Researcher: The target is acylphosphatase from Bacteroidota: MTALQITISGRVQGVGFRYYIFRAAQELRIKGIIKNLPDGKVYIEAEGDPQNIEIFLEKCREGPPLAYVTHIHITECLPSGYNDFRVAYGY

The starting nanobody, numbered sequentially, is: EVQLQASGGGLVQAGGSLRLSCAASGSSFRIYVMAWYRQSPGKERELVAKSTGGTNSYADSVKGRFTISNDAAKNTVDLQMNSLKPEDTAVYYCNAEAAYPGRGTIDIIIVWGQGTQVTVSS

The two are predicted to dock like this:
Amino acid sequence: MTALQITISGRVQGVGFRYYIFRAAQELRIKGIIKNLPDGKVYIEAEGDPQNIEIFLEKCREGPPLAYVTHIHITECLPSGYNDFRVAYGY
Amino acid sequence: EVQLQASGGGLVQAGGSLRLSCAASGSSFRIYVMAWYRQSPGKERELVAKSTGGTNSYADSVKGRFTISNDAAKNTVDLQMNSLKPEDTAVYYCNAEAAYPGRGTIDIIIVWGQGTQVTVSS
């Protein structure tokens, strides 16, 4: 079980990024949350098998076609115990 | 600061070949991934080829015709494009990823090169 906090910078809001990542999380059985931040970044907490987490990170680096990812900051963390992967609203 | 320079585009007849080159220069860093993307007018950007260490992958539309190669000593990646079709006409972009590990953290910087036009005439 690997747990990460991921912050993604670039042209990443308003481009379908959260939906793109939600789909990837379902395919890879990643649990956690994704949300837009007020500064224009995207924040993710992700938990899953180490191999699937690496594939999930590849999806984060690529992004959907309209996105331009320029920086990803990753912090290792303890698992929070998420049961699903959710998209947070309010941004 | 890392910069990417793409070259090798141009006009070519269908069935012809071109070789694109992407060179990284600037501040010292370790390249993790190099990739080629393309975008045709009216279409979404698509991944064409990707090199991660010793592993290469390709879009289905170019398999068997395009070959990505990596020169870690020169920090370059080339895309050999054979049996070109008019459908391959696009602006081709390279990008590179560099990882900066820290204490309990990793920062991944992604740099995009400017595009080079490839035009395949019938």

All structures and outcomes here are computed predictions, untested by experiment.

The first trial is T105→S/I106→G, in the binder's CDR3. T105 rests against target H73 and T75, and I106 pairs its backbone with target I74. Do the mutations reduce predicted binding?

Modeller: Yes, sharply, leaving no reliable pose. Glycine may loosen a segment that pairs with the target's strand, but this trial cannot separate the two mutations.

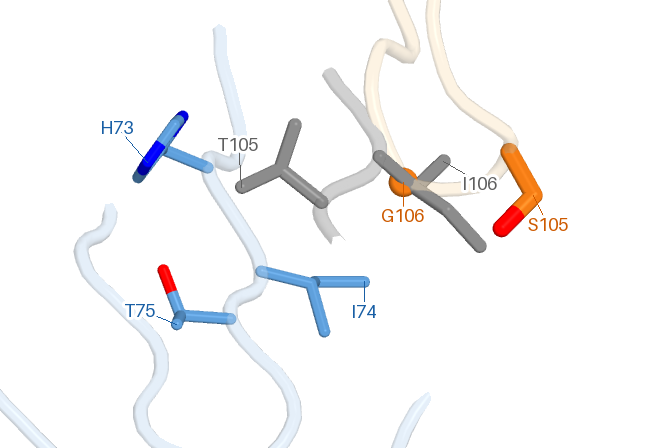
T105→S/I106→G near target H73, I74 and T75, with old side chains gray, new ones orange and target residues blue. Each close-up shows one of several predicted models, with close polar atoms joined by dashes; the text follows the consensus of the predictions, so the two can differ.

Researcher: I106→P alone changes the residue paired with target I74. I claim it binds better than the incumbent. Agree or disagree?

Modeller: Disagree; it is predicted to bind far worse, with no dependable placement. Proline lacks an amide hydrogen and restricts the backbone, which probably disrupts the pairing.

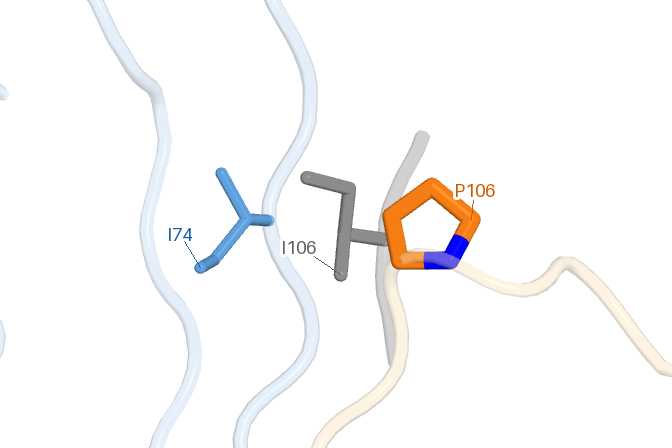
I106→P beside target I74.

Researcher: Binder I108 lies against target R61 and makes a backbone hydrogen bond with target I72. Is I108→P an upgrade or a downgrade?

Modeller: A large predicted downgrade, and the pose becomes uncertain. Again, proline likely interrupts the strand pairing.

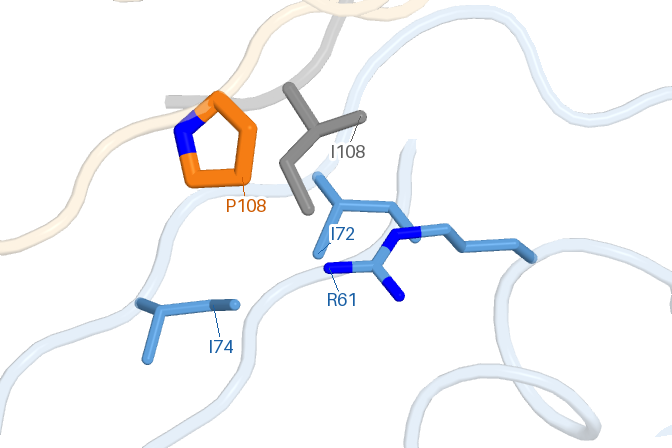
I108→P with target R61, I72 and I74.

Researcher: Is binding better after T105→S alone, at the residue touching target H73 and T75?

Modeller: No, it is about unchanged in the prediction, so the incumbent stays. Serine only grazes target H73, I74 and T75, while binder I106 gains packing against I74. Threonine's methyl seems dispensable, which points to glycine as the first trial's likely problem.

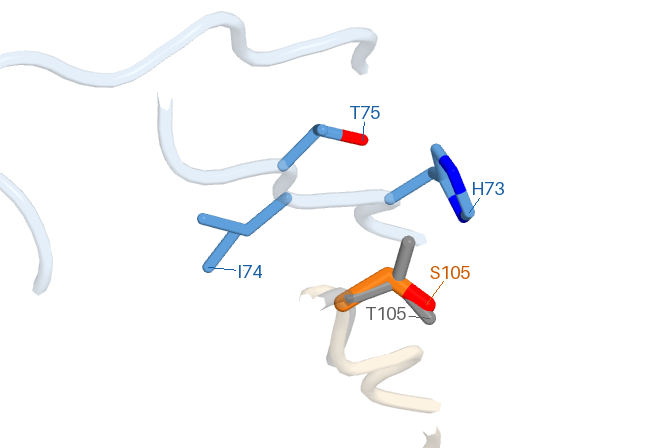
T105→S with target H73, I74 and T75.

Researcher: Does I106→D/I108→K reduce binding? These isoleucines pair with target I74 and I72, and I108 also touches R61.

Modeller: Yes, predicted binding falls steeply and no convincing pose emerges. Aspartate favors strands poorly, and lysine could repel target R61; either might be responsible.

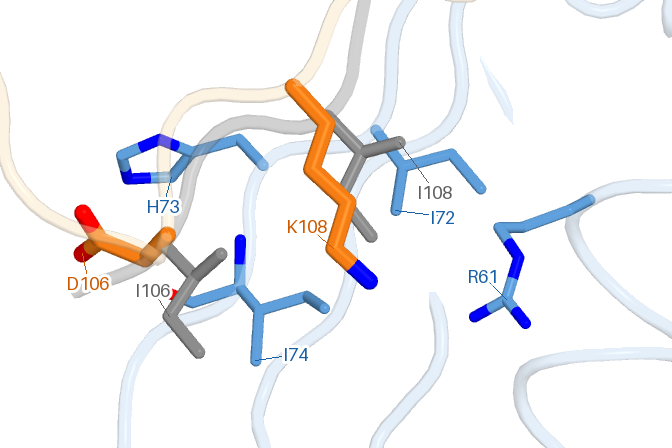
I106→D/I108→K with target R61, I72, H73 and I74.

Researcher: Binder T52, in CDR2, has no consistent contact with the target. Suppose I say T52→E beats the incumbent. Do you agree?

Modeller: I agree, it is predicted to bind better and becomes the incumbent. The glutamate only brushes target R61. Attraction between opposite charges may help, though so light a contact hardly explains the gain.

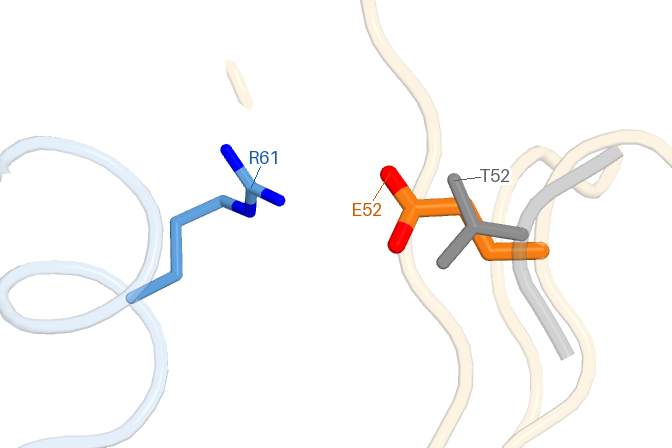
T52→E near target R61.

Researcher: Is I108→R/I109→L an upgrade or a downgrade? Binder I108 contacts target R61 and I72, and I109 leans on target H71.

Modeller: A predicted downgrade, with a different pose. The arginine forms a salt bridge with target E54 and pairs with and packs against I74, while the leucine touches target H71 and H73. The switch from I72 to I74 suggests that the strand slips into a less favorable alignment.

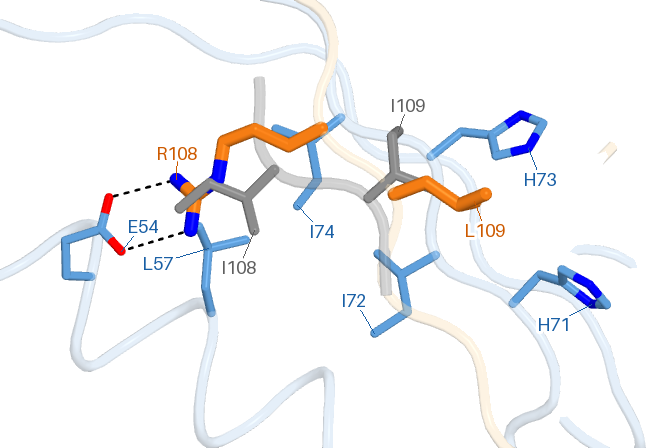
I108→R/I109→L with target E54, L57, H71, I72, H73 and I74, the old binder overlaid on the new pose.

Researcher: Binder E97, in CDR3, forms a salt bridge with target R61. Is binding better after E97→Q, or not?

Modeller: It is modelled as worse. Glutamine scarcely reaches R61, and binder I110 trades its contact with R61 for one with target I72. Losing the charge pair without a good replacement probably accounts for it.

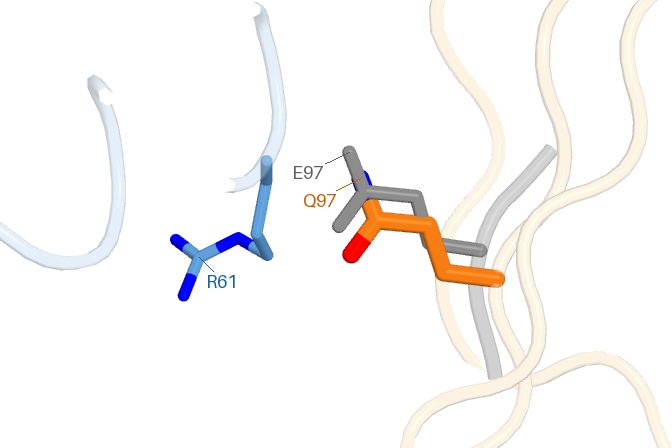
E97→Q beside target R61.

Researcher: Next is E97→Q/I110→L. Besides E97's salt bridge, this involves binder I110, which packs against target R61, V69 and T70 and pairs with T70's backbone. Does it reduce binding?

Modeller: No, it increases predicted binding, and both mutations join the incumbent. Q97 now hydrogen-bonds to target R61, and L110 keeps the isoleucine's contacts. Since E97→Q alone loses ground, leucine makes the difference in this pairing, perhaps because its shape holds R61 within the glutamine's reach.

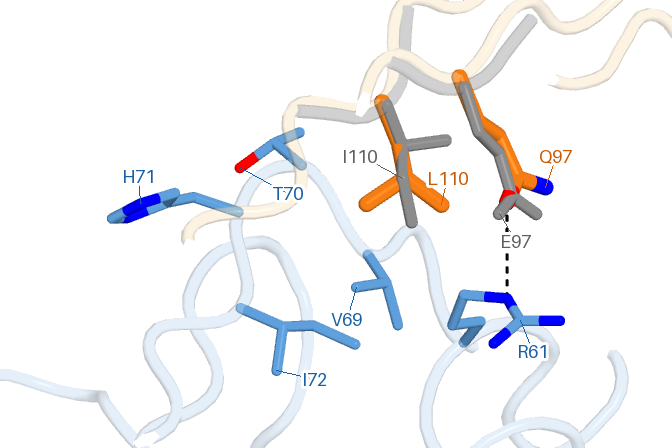
E97→Q/I110→L with target R61, V69, T70, H71 and I72.

Researcher: Binder I106 pairs with and packs against target I74, and L110 covers target R61, V69 and T70. My claim is that I106→F/L110→N improves on the incumbent.

Modeller: I disagree; expected binding is far worse, with no trustworthy pose. Asparagine may be too polar for leucine's site, or phenylalanine too bulky beside I74.

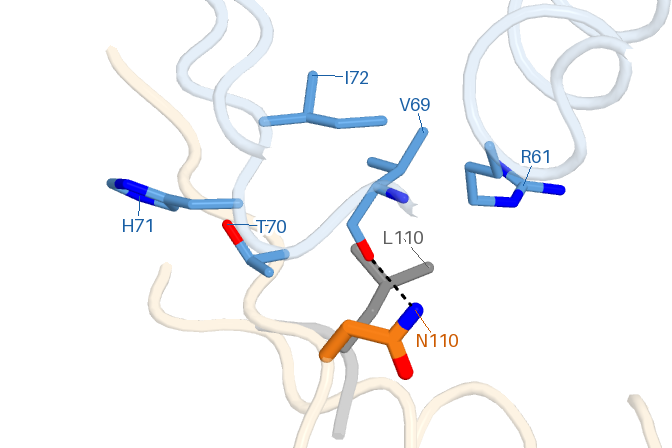
L110→N with target R61, V69, T70, H71 and I72.

Researcher: Binder Q97 hydrogen-bonds to target R61, while D107 hydrogen-bonds to and rests on target H71 and H73. Upgrade or downgrade for Q97→A/D107→T?

Modeller: A severe predicted downgrade, without a settled pose. Alanine has no side-chain hydrogen bond to offer, and threonine lacks the carboxylate that engages both histidines. Either loss could matter.

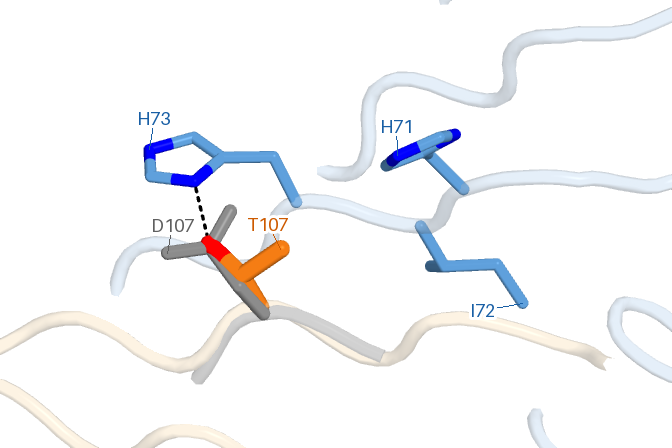
D107→T with target H71, I72 and H73.

Researcher: Is binding better after E52→Y/L110→I? Binder E52 brushes target R61, and L110 sits against R61, V69 and T70.

Modeller: No, it is computed to be much worse. Tyrosine finds no lasting contact, and isoleucine leaves target R61 for I72, as in the E97→Q trial. Binder Q97 gains packing on R61, but framework W112 loses its hydrogen bond to target V69. Both the lost charge and the altered branching may contribute.

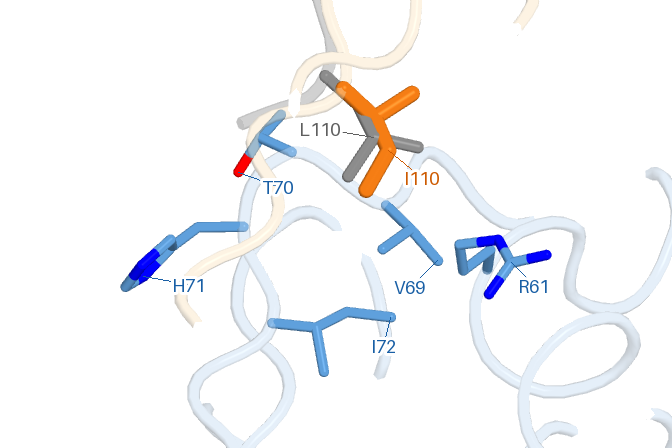
L110→I with target R61, V69, T70, H71 and I72.

Researcher: Does D107→S, at the residue bridging target H71 and H73, reduce binding?

Modeller: Yes, the prediction is weaker. Serine keeps a hydrogen bond to H73 but loses the one to H71, along with the packing on both. It is probably too short to span the two histidines.

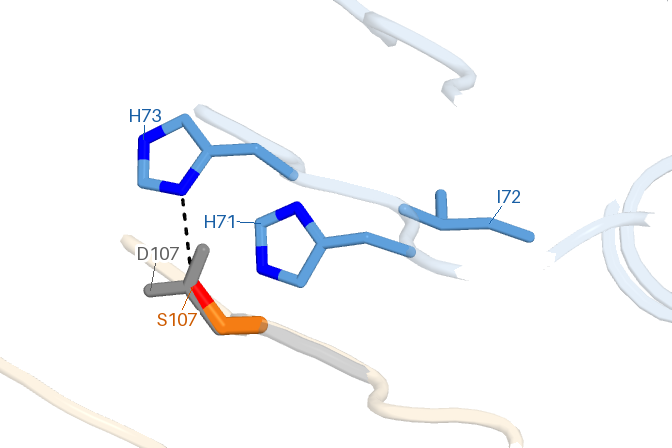
D107→S with target H71, I72 and H73.

Researcher: Binder I108 lies against target R61 and pairs with I72. Claim: I108→E binds better than the incumbent. Agree?

Modeller: No; predicted binding is far worse, and no pose is credible. Despite the arginine nearby, this site seems to need a nonpolar, strand-favoring side chain more than an opposite charge.

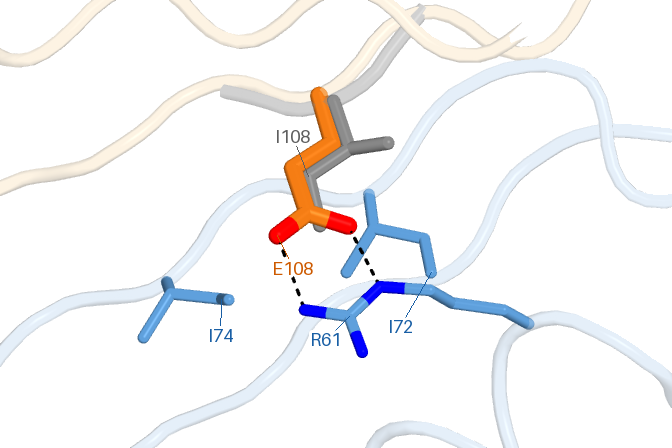
I108→E with target R61, I72 and I74.

Researcher: Is L110→T, at the leucine covering target R61, V69 and T70, an upgrade or a downgrade?

Modeller: A large downgrade, as modelled. Threonine keeps its T70 contacts and hydrogen-bonds to V69's backbone, but no longer packs against R61 or V69. Binder Y32 and Q97 gain contacts with target R61, and W112 with target Y68, while framework E44 and R45 lose theirs at target P65 and A67. A smaller, polar side chain probably fills the site poorly and lets the binder shift.

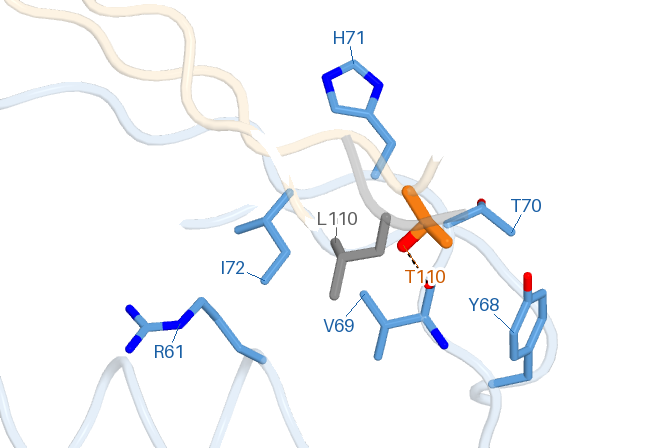
L110→T with target R61, Y68, V69, T70, H71 and I72.

Researcher: Binder Y32, in CDR1, makes no regular target contact in the incumbent. Is binding better after Y32→F, or not?

Modeller: Better, the prediction says, and the mutation is kept. Phenylalanine packs against target R61. Without the hydroxyl, the ring may settle more easily against the arginine.

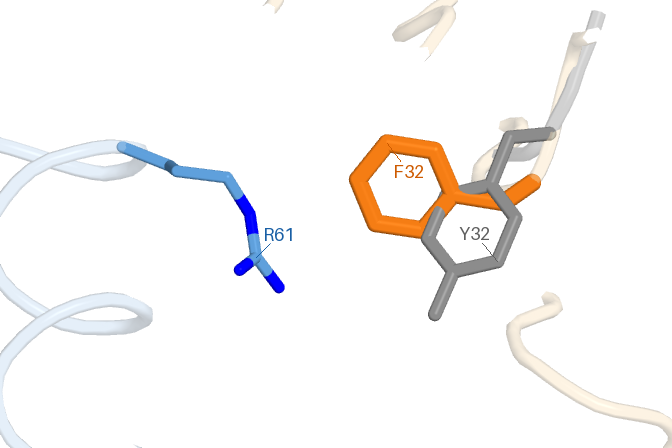
Y32→F beside target R61.

Researcher: In this incumbent, binder E52 forms a salt bridge with target R61 but also lies near the like charge of target E58. I106 still pairs with target I74. Does E52→T/I106→E reduce binding?

Modeller: Yes, greatly in the prediction, and the pose is unresolved. Threonine gives up the salt bridge, and glutamate puts a charge beside nonpolar I74; their separate effects are unknown.

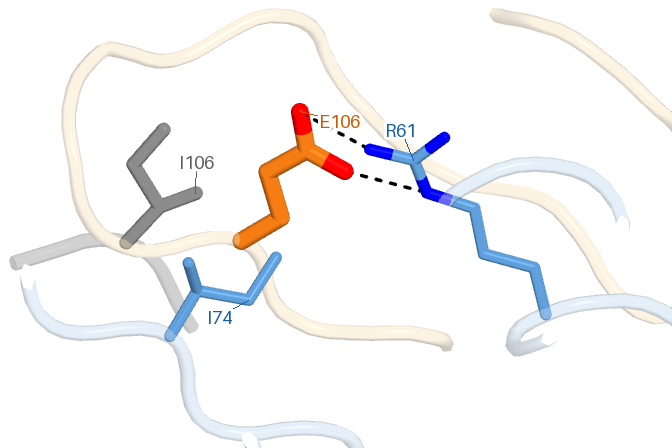
I106→E with target R61 and I74.

Researcher: Which design is best overall?

Modeller: The one carrying Y32→F/T52→E/E97→Q/I110→L, predicted to bind far better than the start, with a confidently modelled interface: EVQLQASGGGLVQAGGSLRLSCAASGSSFRIFVMAWYRQSPGKERELVAKSEGGTNSYADSVKGRFTISNDAAKNTVDLQMNSLKPEDTAVYYCNAQAAYPGRGTIDIILVWGQGTQVTVSS

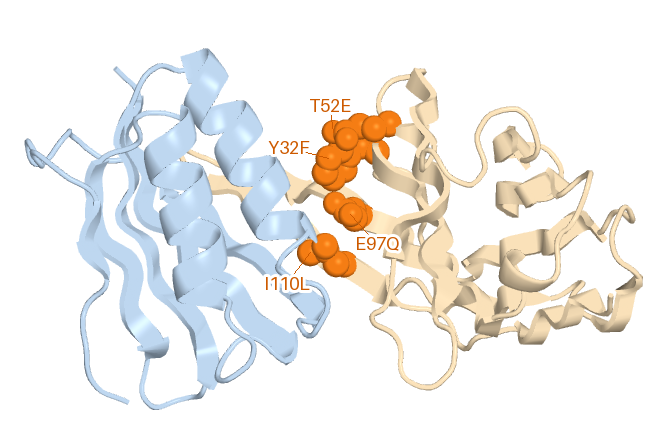
The final complex, with the target pale blue, the binder pale orange and mutated side chains as orange spheres.

Researcher: What does this target want from a binder?

Modeller: The predictions favor a CDR3 strand whose positions 104, 106, 108 and 110 pair with target E76, I74, I72 and T70. They favor isoleucine at 106 and 108, leucine at 110, and aspartate at 107 to engage target H71 and H73. Position 105 tolerates serine.

Around target R61, they favor a phenylalanine ring at binder 32, a negative charge at 52, and a hydrogen-bonding glutamine at 97, provided leucine occupies 110. The framework completes the modelled interface, with Y37 on target E62, E44 and R45 at the P65 loop, and W112 on Y68 and V69.

They disfavor proline at 106 or 108, glutamate at 108, threonine at 110 and serine at 107. Glycine or charge at 106, and positive charge at 108, also look risky, though those appear only in combined mutations.